The starting design is a nanobody directed at SdhE, an FAD assembly factor from a Gammaproteobacteria bacterium.

Target sequence: MSASPNILWRCRRGIREMDLLLQQFVSRHYKDLTDEQKKSFSSLLDEADLDIMDWIMGRKPAPTEEYRNLINLICDINNPNYR

Starting nanobody: QVQLVESGGGLVQAGGSLRLSCAASGRISSRNIMGWFRQAPGKEREFVAVVDDSGGSTDYAHSVKGRFTISRDNAKNTVYLQMNSLKPEDTAVYYCAVLAFDSGEPSEEYWGQGTQVTVSS

The two are predicted to dock like this:
Amino acid sequence: MSASPNILWRCRRGIREMDLLLQQFVSRHYKDLTDEQKKSFSSLLDEADLDIMDWIMGRKPAPTEEYRNLINLICDINNPNYR
Amino acid sequence: QVQLVESGGGLVQAGGSLRLSCAASGRISSRNIMGWFRQAPGKEREFVAVVDDSGGSTDYAHSVKGRFTISRDNAKNTVYLQMNSLKPEDTAVYYCAVLAFDSGEPSEEYWGQGTQVTVSS
Repeated sequence: MSASPNILWRCRRGIREMDLLLQQFVSRHYKDLTDEQKKSFSSLLDEADLDIMDWIMGRKPAPTEEYRNLINLICDINNPNYR
Repeated sequence: QVQLVESGGGLVQAGGSLRLSCAASGRISSRNIMGWFRQAPGKEREFVAVVDDSGGSTDYAHSVKGRFTISRDNAKNTVYLQMNSLKPEDTAVYYCAVLAFDSGEPSEEYWGQGTQVTVSS
């Protein structure tokens, strides 16, 4: 199932690189997430923009295994060398 | 370049109803979502309701679900918020918003000036 309009809205952060990454991830792969992963993604979108960016850029690890797994999925979709 | 004009706000007694309208003018992409947000004094702006470009997919804040209905008229580029069973807690400035999507670019966010809704006990 595609993402709700609320999720799409919350992916708009005002930071070009993050917005493109989140939009692309949601457009291509959100429907394939488990219900638990969708809940975790919604929680991730409540975090501060600078924290999310630091996790995406690899400046520091996300604080939970759930978040780390999501960040890896978000980043791996744009990494052709994954696998 | 895109202008959003809200209307329909005002003063109403608790239990009453209001219908907000927001007309979008200017050129927006056909892929967009429209929504309503609100901000009470001393609080952060909060999500109220949102609807996709087809009008078929909606979402609501828990506090308004069952009382508020969002809809849109694509021929008029207008989004509506039907507000029933109003409570004093619904008192806020209500903002219309549009998020428009272009291929390969970050989405673009447009906001109206807001319309005051006041619900008296």

Residues are numbered sequentially along each chain, not by an antibody scheme. The nanobody gathers I33 (CDR1), F37 (framework), V50 (CDR2), and A97 and L99 (CDR3) around the target's helical W9, while E109 hydrogen-bonds to it. Nearby, the binder also meets target P5, N6 and L8. CDR3 reaches further: E105 forms a salt bridge with target R16, P106 rests against R16 and L20, and S107 hydrogen-bonds to Q23 and the loop residue R12.

All structures here are models, and every effect on binding is an estimate that no experiment has tested.

## Round 1: I33L and F101L

Is the I33L, F101L variant a stronger or weaker binder than the starting design? Stronger, by prediction. In CDR1, L33 touches target P5, L8 and W9, as isoleucine does. In CDR3, F101 only grazes target L8, and L101 has no lasting contact. Binder D59 gains a hydrogen bond to target S4, while S107 loses its backbone bond to Q23. These contacts don't reveal which swap helps. Both carry forward into the running best.

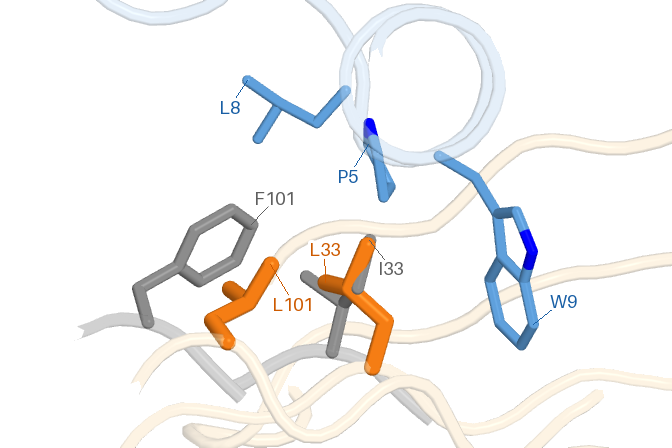
I33L and F101L beside target P5, L8 and W9, with old side chains gray, new ones orange and target residues blue. Throughout, dashed lines are the polar contacts of just the one model drawn; the text goes by what most predictions agree on, which may be fewer bonds.

## Round 2: S107N

How would binding shift if the binder took on S107N? It would probably strengthen. Asparagine keeps this CDR3 position's backbone hydrogen bond to target R12, and binder E105 now leans against R16. The new side chain may help settle the loop, though its own contacts don't explain the gain. S107N joins the running best.

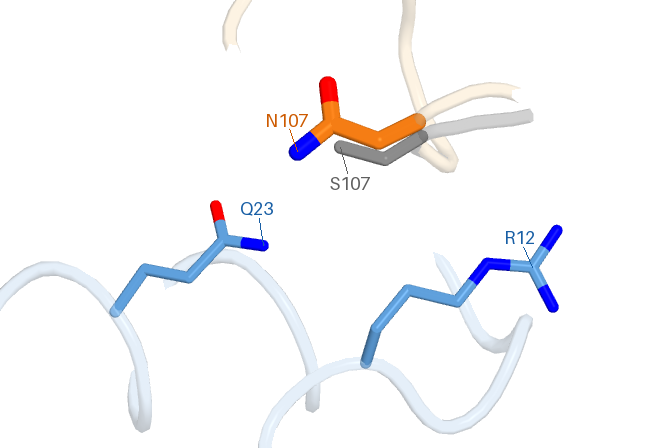
S107N with target R12 and Q23.

## Round 3: L33V and N107E

Does L33V with N107E raise predicted binding? It doesn't; it lowers it sharply. In the running best, L33 lies against target P5 and W9, and N107 bonds to R12 through the backbone. The variant finds no reliable placement on the target. Valine shortens a hydrophobic contact and glutamate adds a charge, but either could be responsible. Neither is kept.

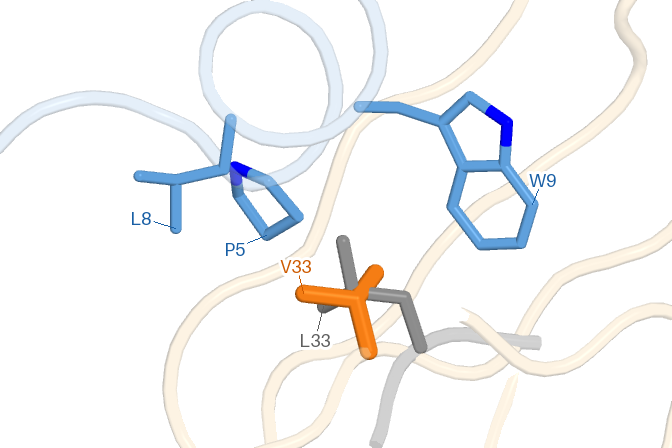
L33V with target P5, L8 and W9.

## Round 4: L33W and M34I

Is the L33W, M34I variant stronger or weaker than the running best? Much weaker, in the prediction. Its position on the target is too uncertain to read contacts from. Tryptophan may be too bulky for leucine's space beside target P5 and W9, although the swap at neighboring M34, which only brushes W9, could contribute. Both are dropped.

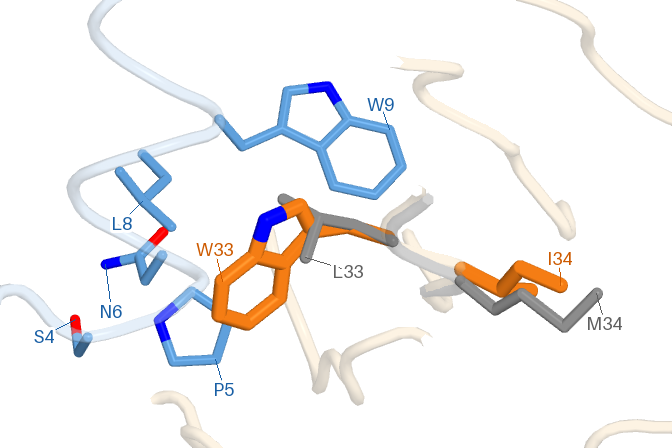
L33W and M34I, laid onto the earlier design's pose, with target S4, P5, N6, L8 and W9.

## Round 5: E105T and P106V

How would binding shift with E105T and P106V in CDR3? It would probably not shift much. E105 gives up its salt bridge to target R16 and its contact with L20, and T105 makes a backbone hydrogen bond to Q23. Where P106 touches target G14, V106 meets R16, D19 and L20. Binder N107 also gains a backbone bond to Q23, while E109 loses its salt bridge to R12. Gains and losses appear to balance, and the running best stands.

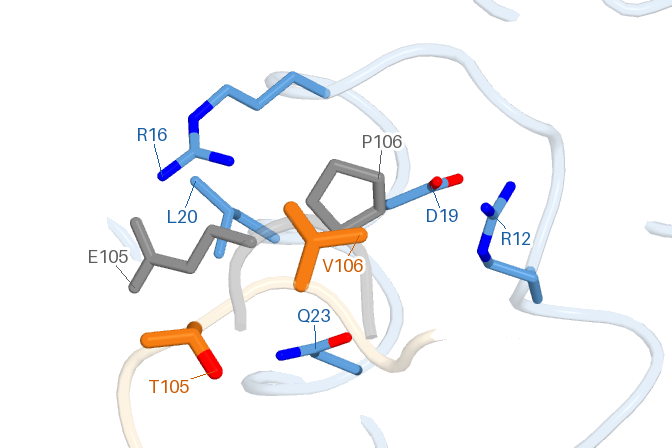
P106V and E105T with target R12, R16, D19, L20 and Q23, the old binder laid onto the new pose.

## Round 6: L33F

Does L33F raise binding? It doesn't; the predicted drop is large. Phenylalanine keeps target P5 and W9 and adds L8, and CDR3 gains contacts with L8 and Q23. However, CDR2 residues S57 and D59 lose touch with target P5 and N6, and E105 no longer leans against R16. The larger ring plausibly nudges the binder out of its seat, so reaching more residues need not mean fitting better. Leucine stays.

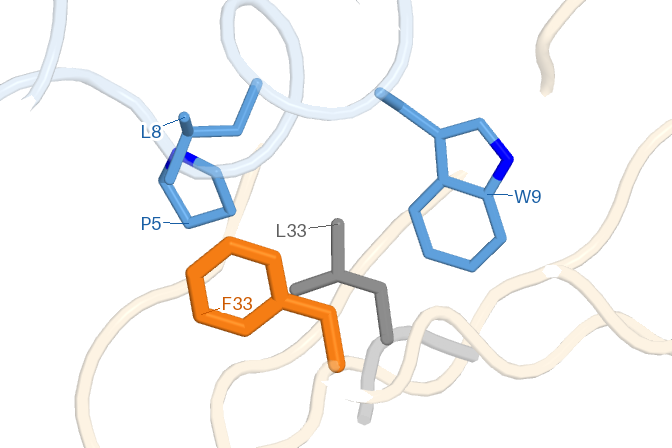
L33F with target P5, L8 and W9.

## Round 7: A97L and P106T

Is the A97L, P106T variant stronger or weaker than the running best? It is predicted to be far weaker. No dependable binding arrangement emerges. A97 sits against target W9, where leucine may not have room, and replacing P106, which touches target G14, may loosen CDR3. The two effects can't be separated, and neither swap is kept.

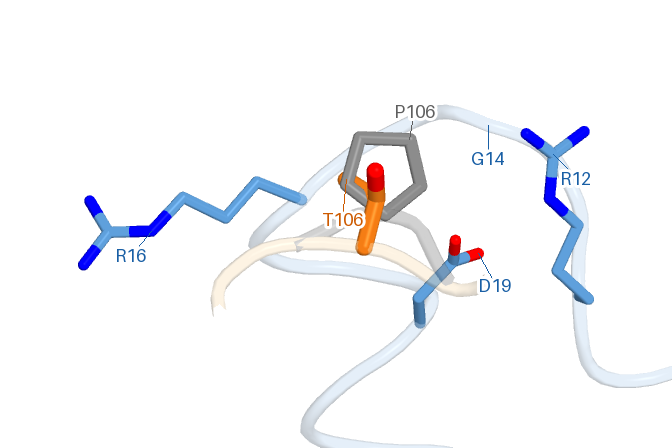
P106T, laid onto the earlier design's pose, with target R12, G14, R16 and D19.

## Round 8: L99F

What would L99F do to binding? It would likely weaken it greatly. L99 in CDR3 nestles against target W9 and R12, and with phenylalanine the model cannot place the binder with confidence. A rigid ring seems to fit poorly where a branched aliphatic chain does well. The swap is discarded.

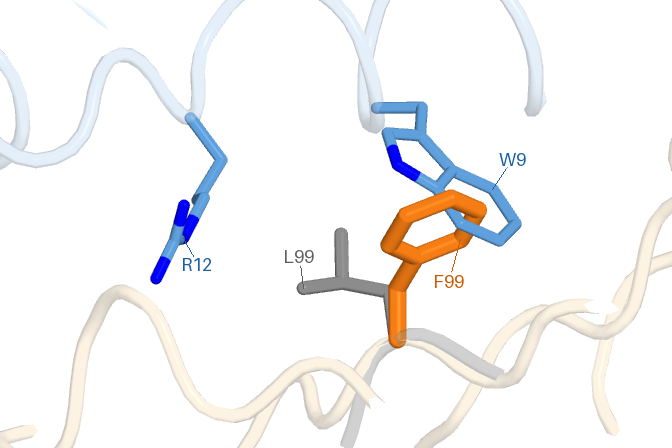
L99F, laid onto the earlier design's pose, with target W9 and R12.

## Round 9: A97W and E109Y

Do A97W and E109Y raise predicted binding? They don't; it falls steeply. The variant has no trustworthy docked structure. Tryptophan adds much bulk where A97 meets target W9. Tyrosine replaces a glutamate that both hydrogen-bonds to W9 and forms a salt bridge with target R12. Crowding, the lost charge or both could be at work, and the running best is unchanged.

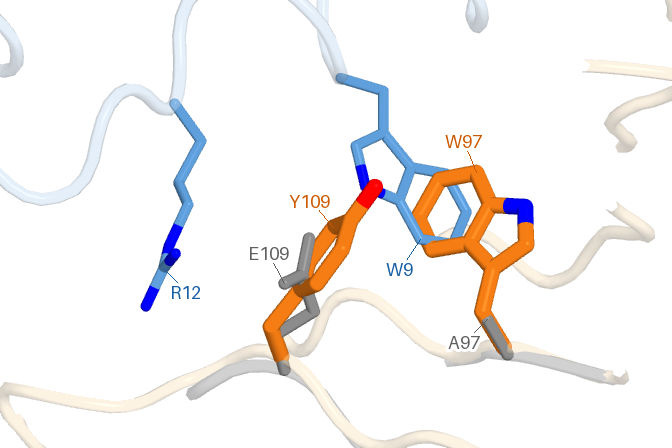
E109Y and A97W, laid onto the earlier design's pose, with target W9 and R12.

## Round 10: L33T

Is the L33T variant stronger or weaker than the running best? Far weaker, as modeled. Threonine trades leucine's hydrophobic contact with target P5 and W9 for a hydrogen bond to W9. CDR3 picks up contacts with L8 and Q23, but V50 parts from W9, and E105 and P106 lose their snug contacts with R16 and G14. A small polar group apparently cannot replace leucine's cover of this nonpolar patch. L33 remains.

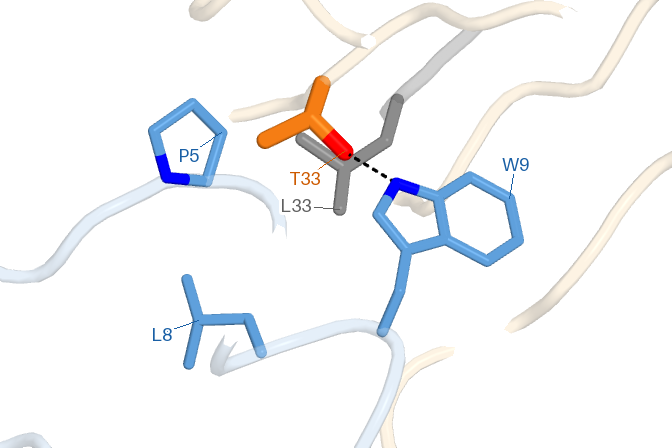
L33T with target P5, L8 and W9.

## Round 11: L99A

How would binding shift with L99A? It would likely weaken a great deal. Alanine still touches target W9 and R12, but offers much less surface. The backbone bonding to R12 moves from binder N107 to A100 and E108, and E105 loses its salt bridge with R16. Together with L99F, this suggests that leucine's size and shape keep CDR3 seated. It is retained.

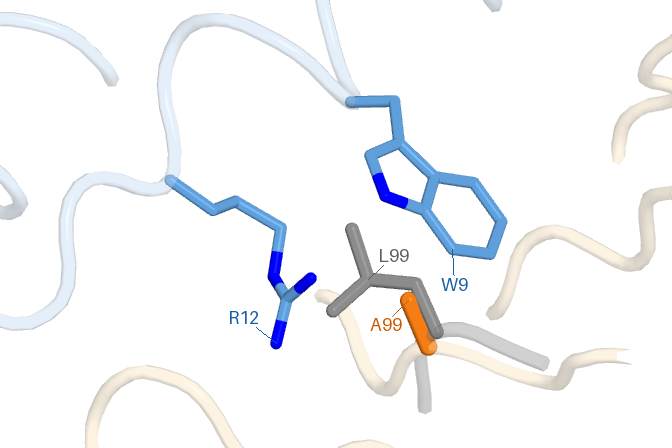
L99A with target W9 and R12.

## Round 12: T58N and N107Q

Does T58N with N107Q raise binding? It doesn't; predicted binding is about flat. Position 58 in CDR2 only skims target P5 with either residue, and Q107 preserves the backbone hydrogen bond to R12. A slightly longer neutral amide seems tolerable there, at least in this pairing. Neither swap is adopted.

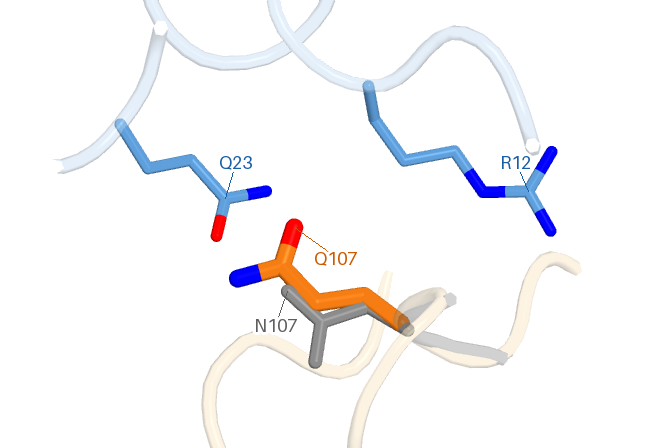
N107Q with target R12 and Q23.

## Round 13: I28T and D102N

Is the I28T, D102N variant stronger or weaker than the running best? Stronger, the models suggest. Position 28 in CDR1 has no stable target contact before or after. In CDR3, D102 has none either, but N102 makes a backbone hydrogen bond to target Q23, as E105 now does. L101 reaches target L8, and P106 moves from G14 to R16, replacing E105's close packing there. Removing a charge may let the loop settle differently, though I28T could share the credit. Both enter the running best.

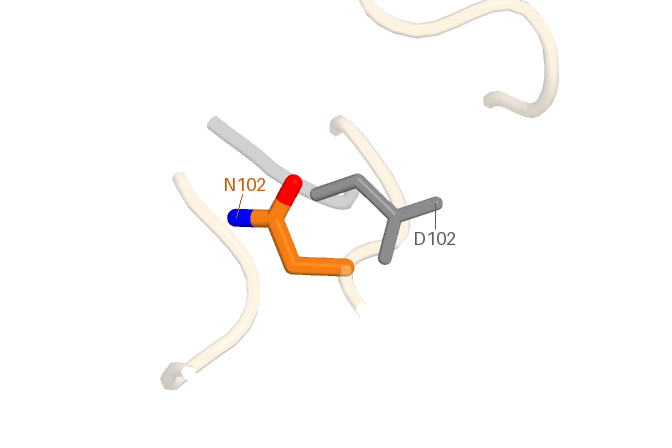
D102N, with no target residue close enough to be drawn.

## Round 14: L33W and S57G

How would binding shift with L33W and S57G? It would probably weaken severely. In the running best, L33 covers target P5, L8 and W9, and S57 in CDR2 touches P5. The variant yields no convincing complex. Glycine removes a contacting side chain, but a second steep drop with W33, alongside the L33F result, points toward excess bulk at position 33. Both swaps are left behind.

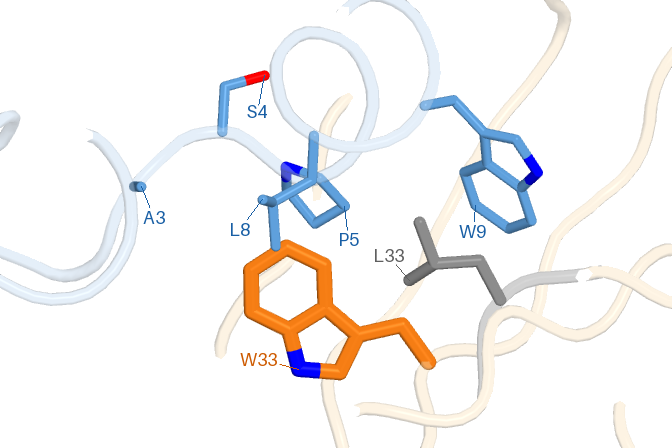
L33W with target A3, S4, P5, L8 and W9.

## Round 15: V98M

Does V98M raise binding? It doesn't; the prediction is essentially level. Valine and methionine alike make only glancing contact with target W9. Although it lies between A97 and L99 in CDR3, this side chain seems to contribute little to the interface. V98 stays.

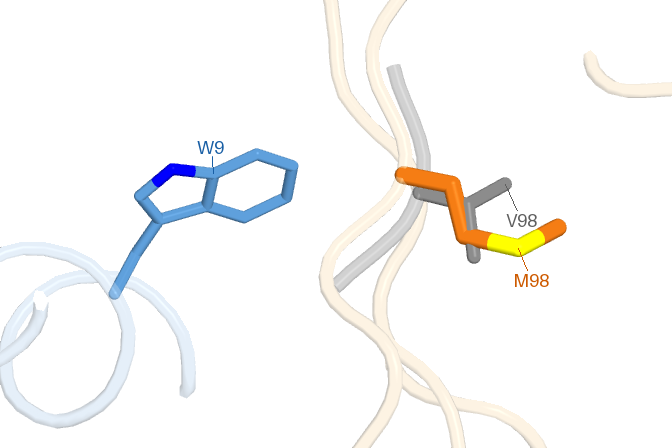
V98M with target W9.

## Round 16: S57A and P106G

Is the S57A, P106G variant stronger or weaker than the running best? It is expected to be much weaker. A57 still touches target P5, but G106 loses proline's contacts with R16 and L20. Binder L33 and L101 also let go of L8, and N102 loses its backbone bond to Q23. Glycine's flexibility and missing side chain are the likelier cause, though neither swap is tested alone. Neither is kept.

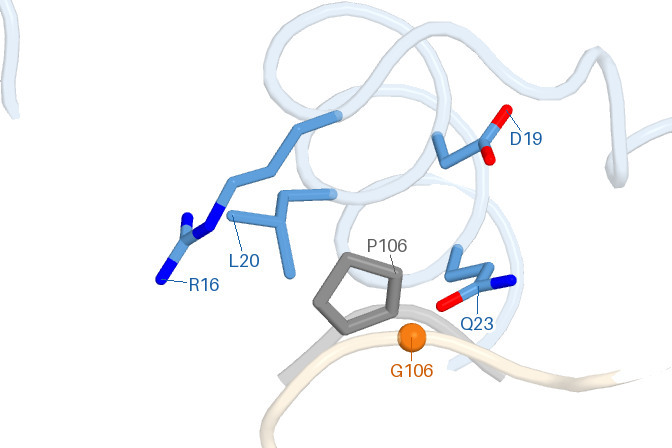
P106G with target R16, D19, L20 and Q23.

## What this target asks of a binder

The best design overall comes from round 13 and carries I28T, I33L, F101L, D102N and S107N. It is predicted to bind far better than the start, with a confidently modeled interface.

Final nanobody: QVQLVESGGGLVQAGGSLRLSCAASGRTSSRNLMGWFRQAPGKEREFVAVVDDSGGSTDYAHSVKGRFTISRDNAKNTVYLQMNSLKPEDTAVYYCAVLALNSGEPNEEYWGQGTQVTVSS

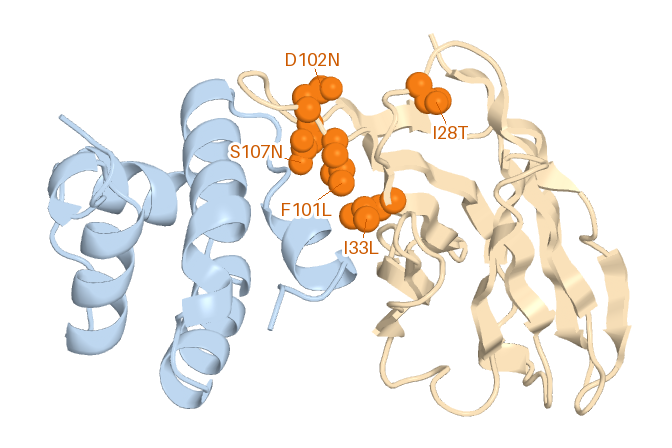
The whole final complex, with the target pale blue, the binder pale orange and side chains that differ from the start as orange spheres.

The predictions favor a closely fitted hydrophobic cradle for target W9, built from binder L33, F37, V50, A97 and L99, with F47, S57 and D59 along the neighboring P5 and N6. Positions 33 and 99 do best with leucine. Aromatic rings fare badly at both, as do threonine at 33 and alanine at 99. Alanine looks safest at 97, although larger residues there are tried only alongside other swaps.

Along CDR3, the models favor neutral amides at 102 and 107, where backbone hydrogen bonds engage target Q23 and, from 107, R12. Glutamates at 105 and 109 suit target R16 and the W9 and R12 pair, though the charge at 105 can be traded away when valine accompanies the change at 106. That position appears to want a nonpolar side chain, proline or valine, against R16 and L20. Above all, the predictions favor neither crowding nor hollowing out the fit around W9.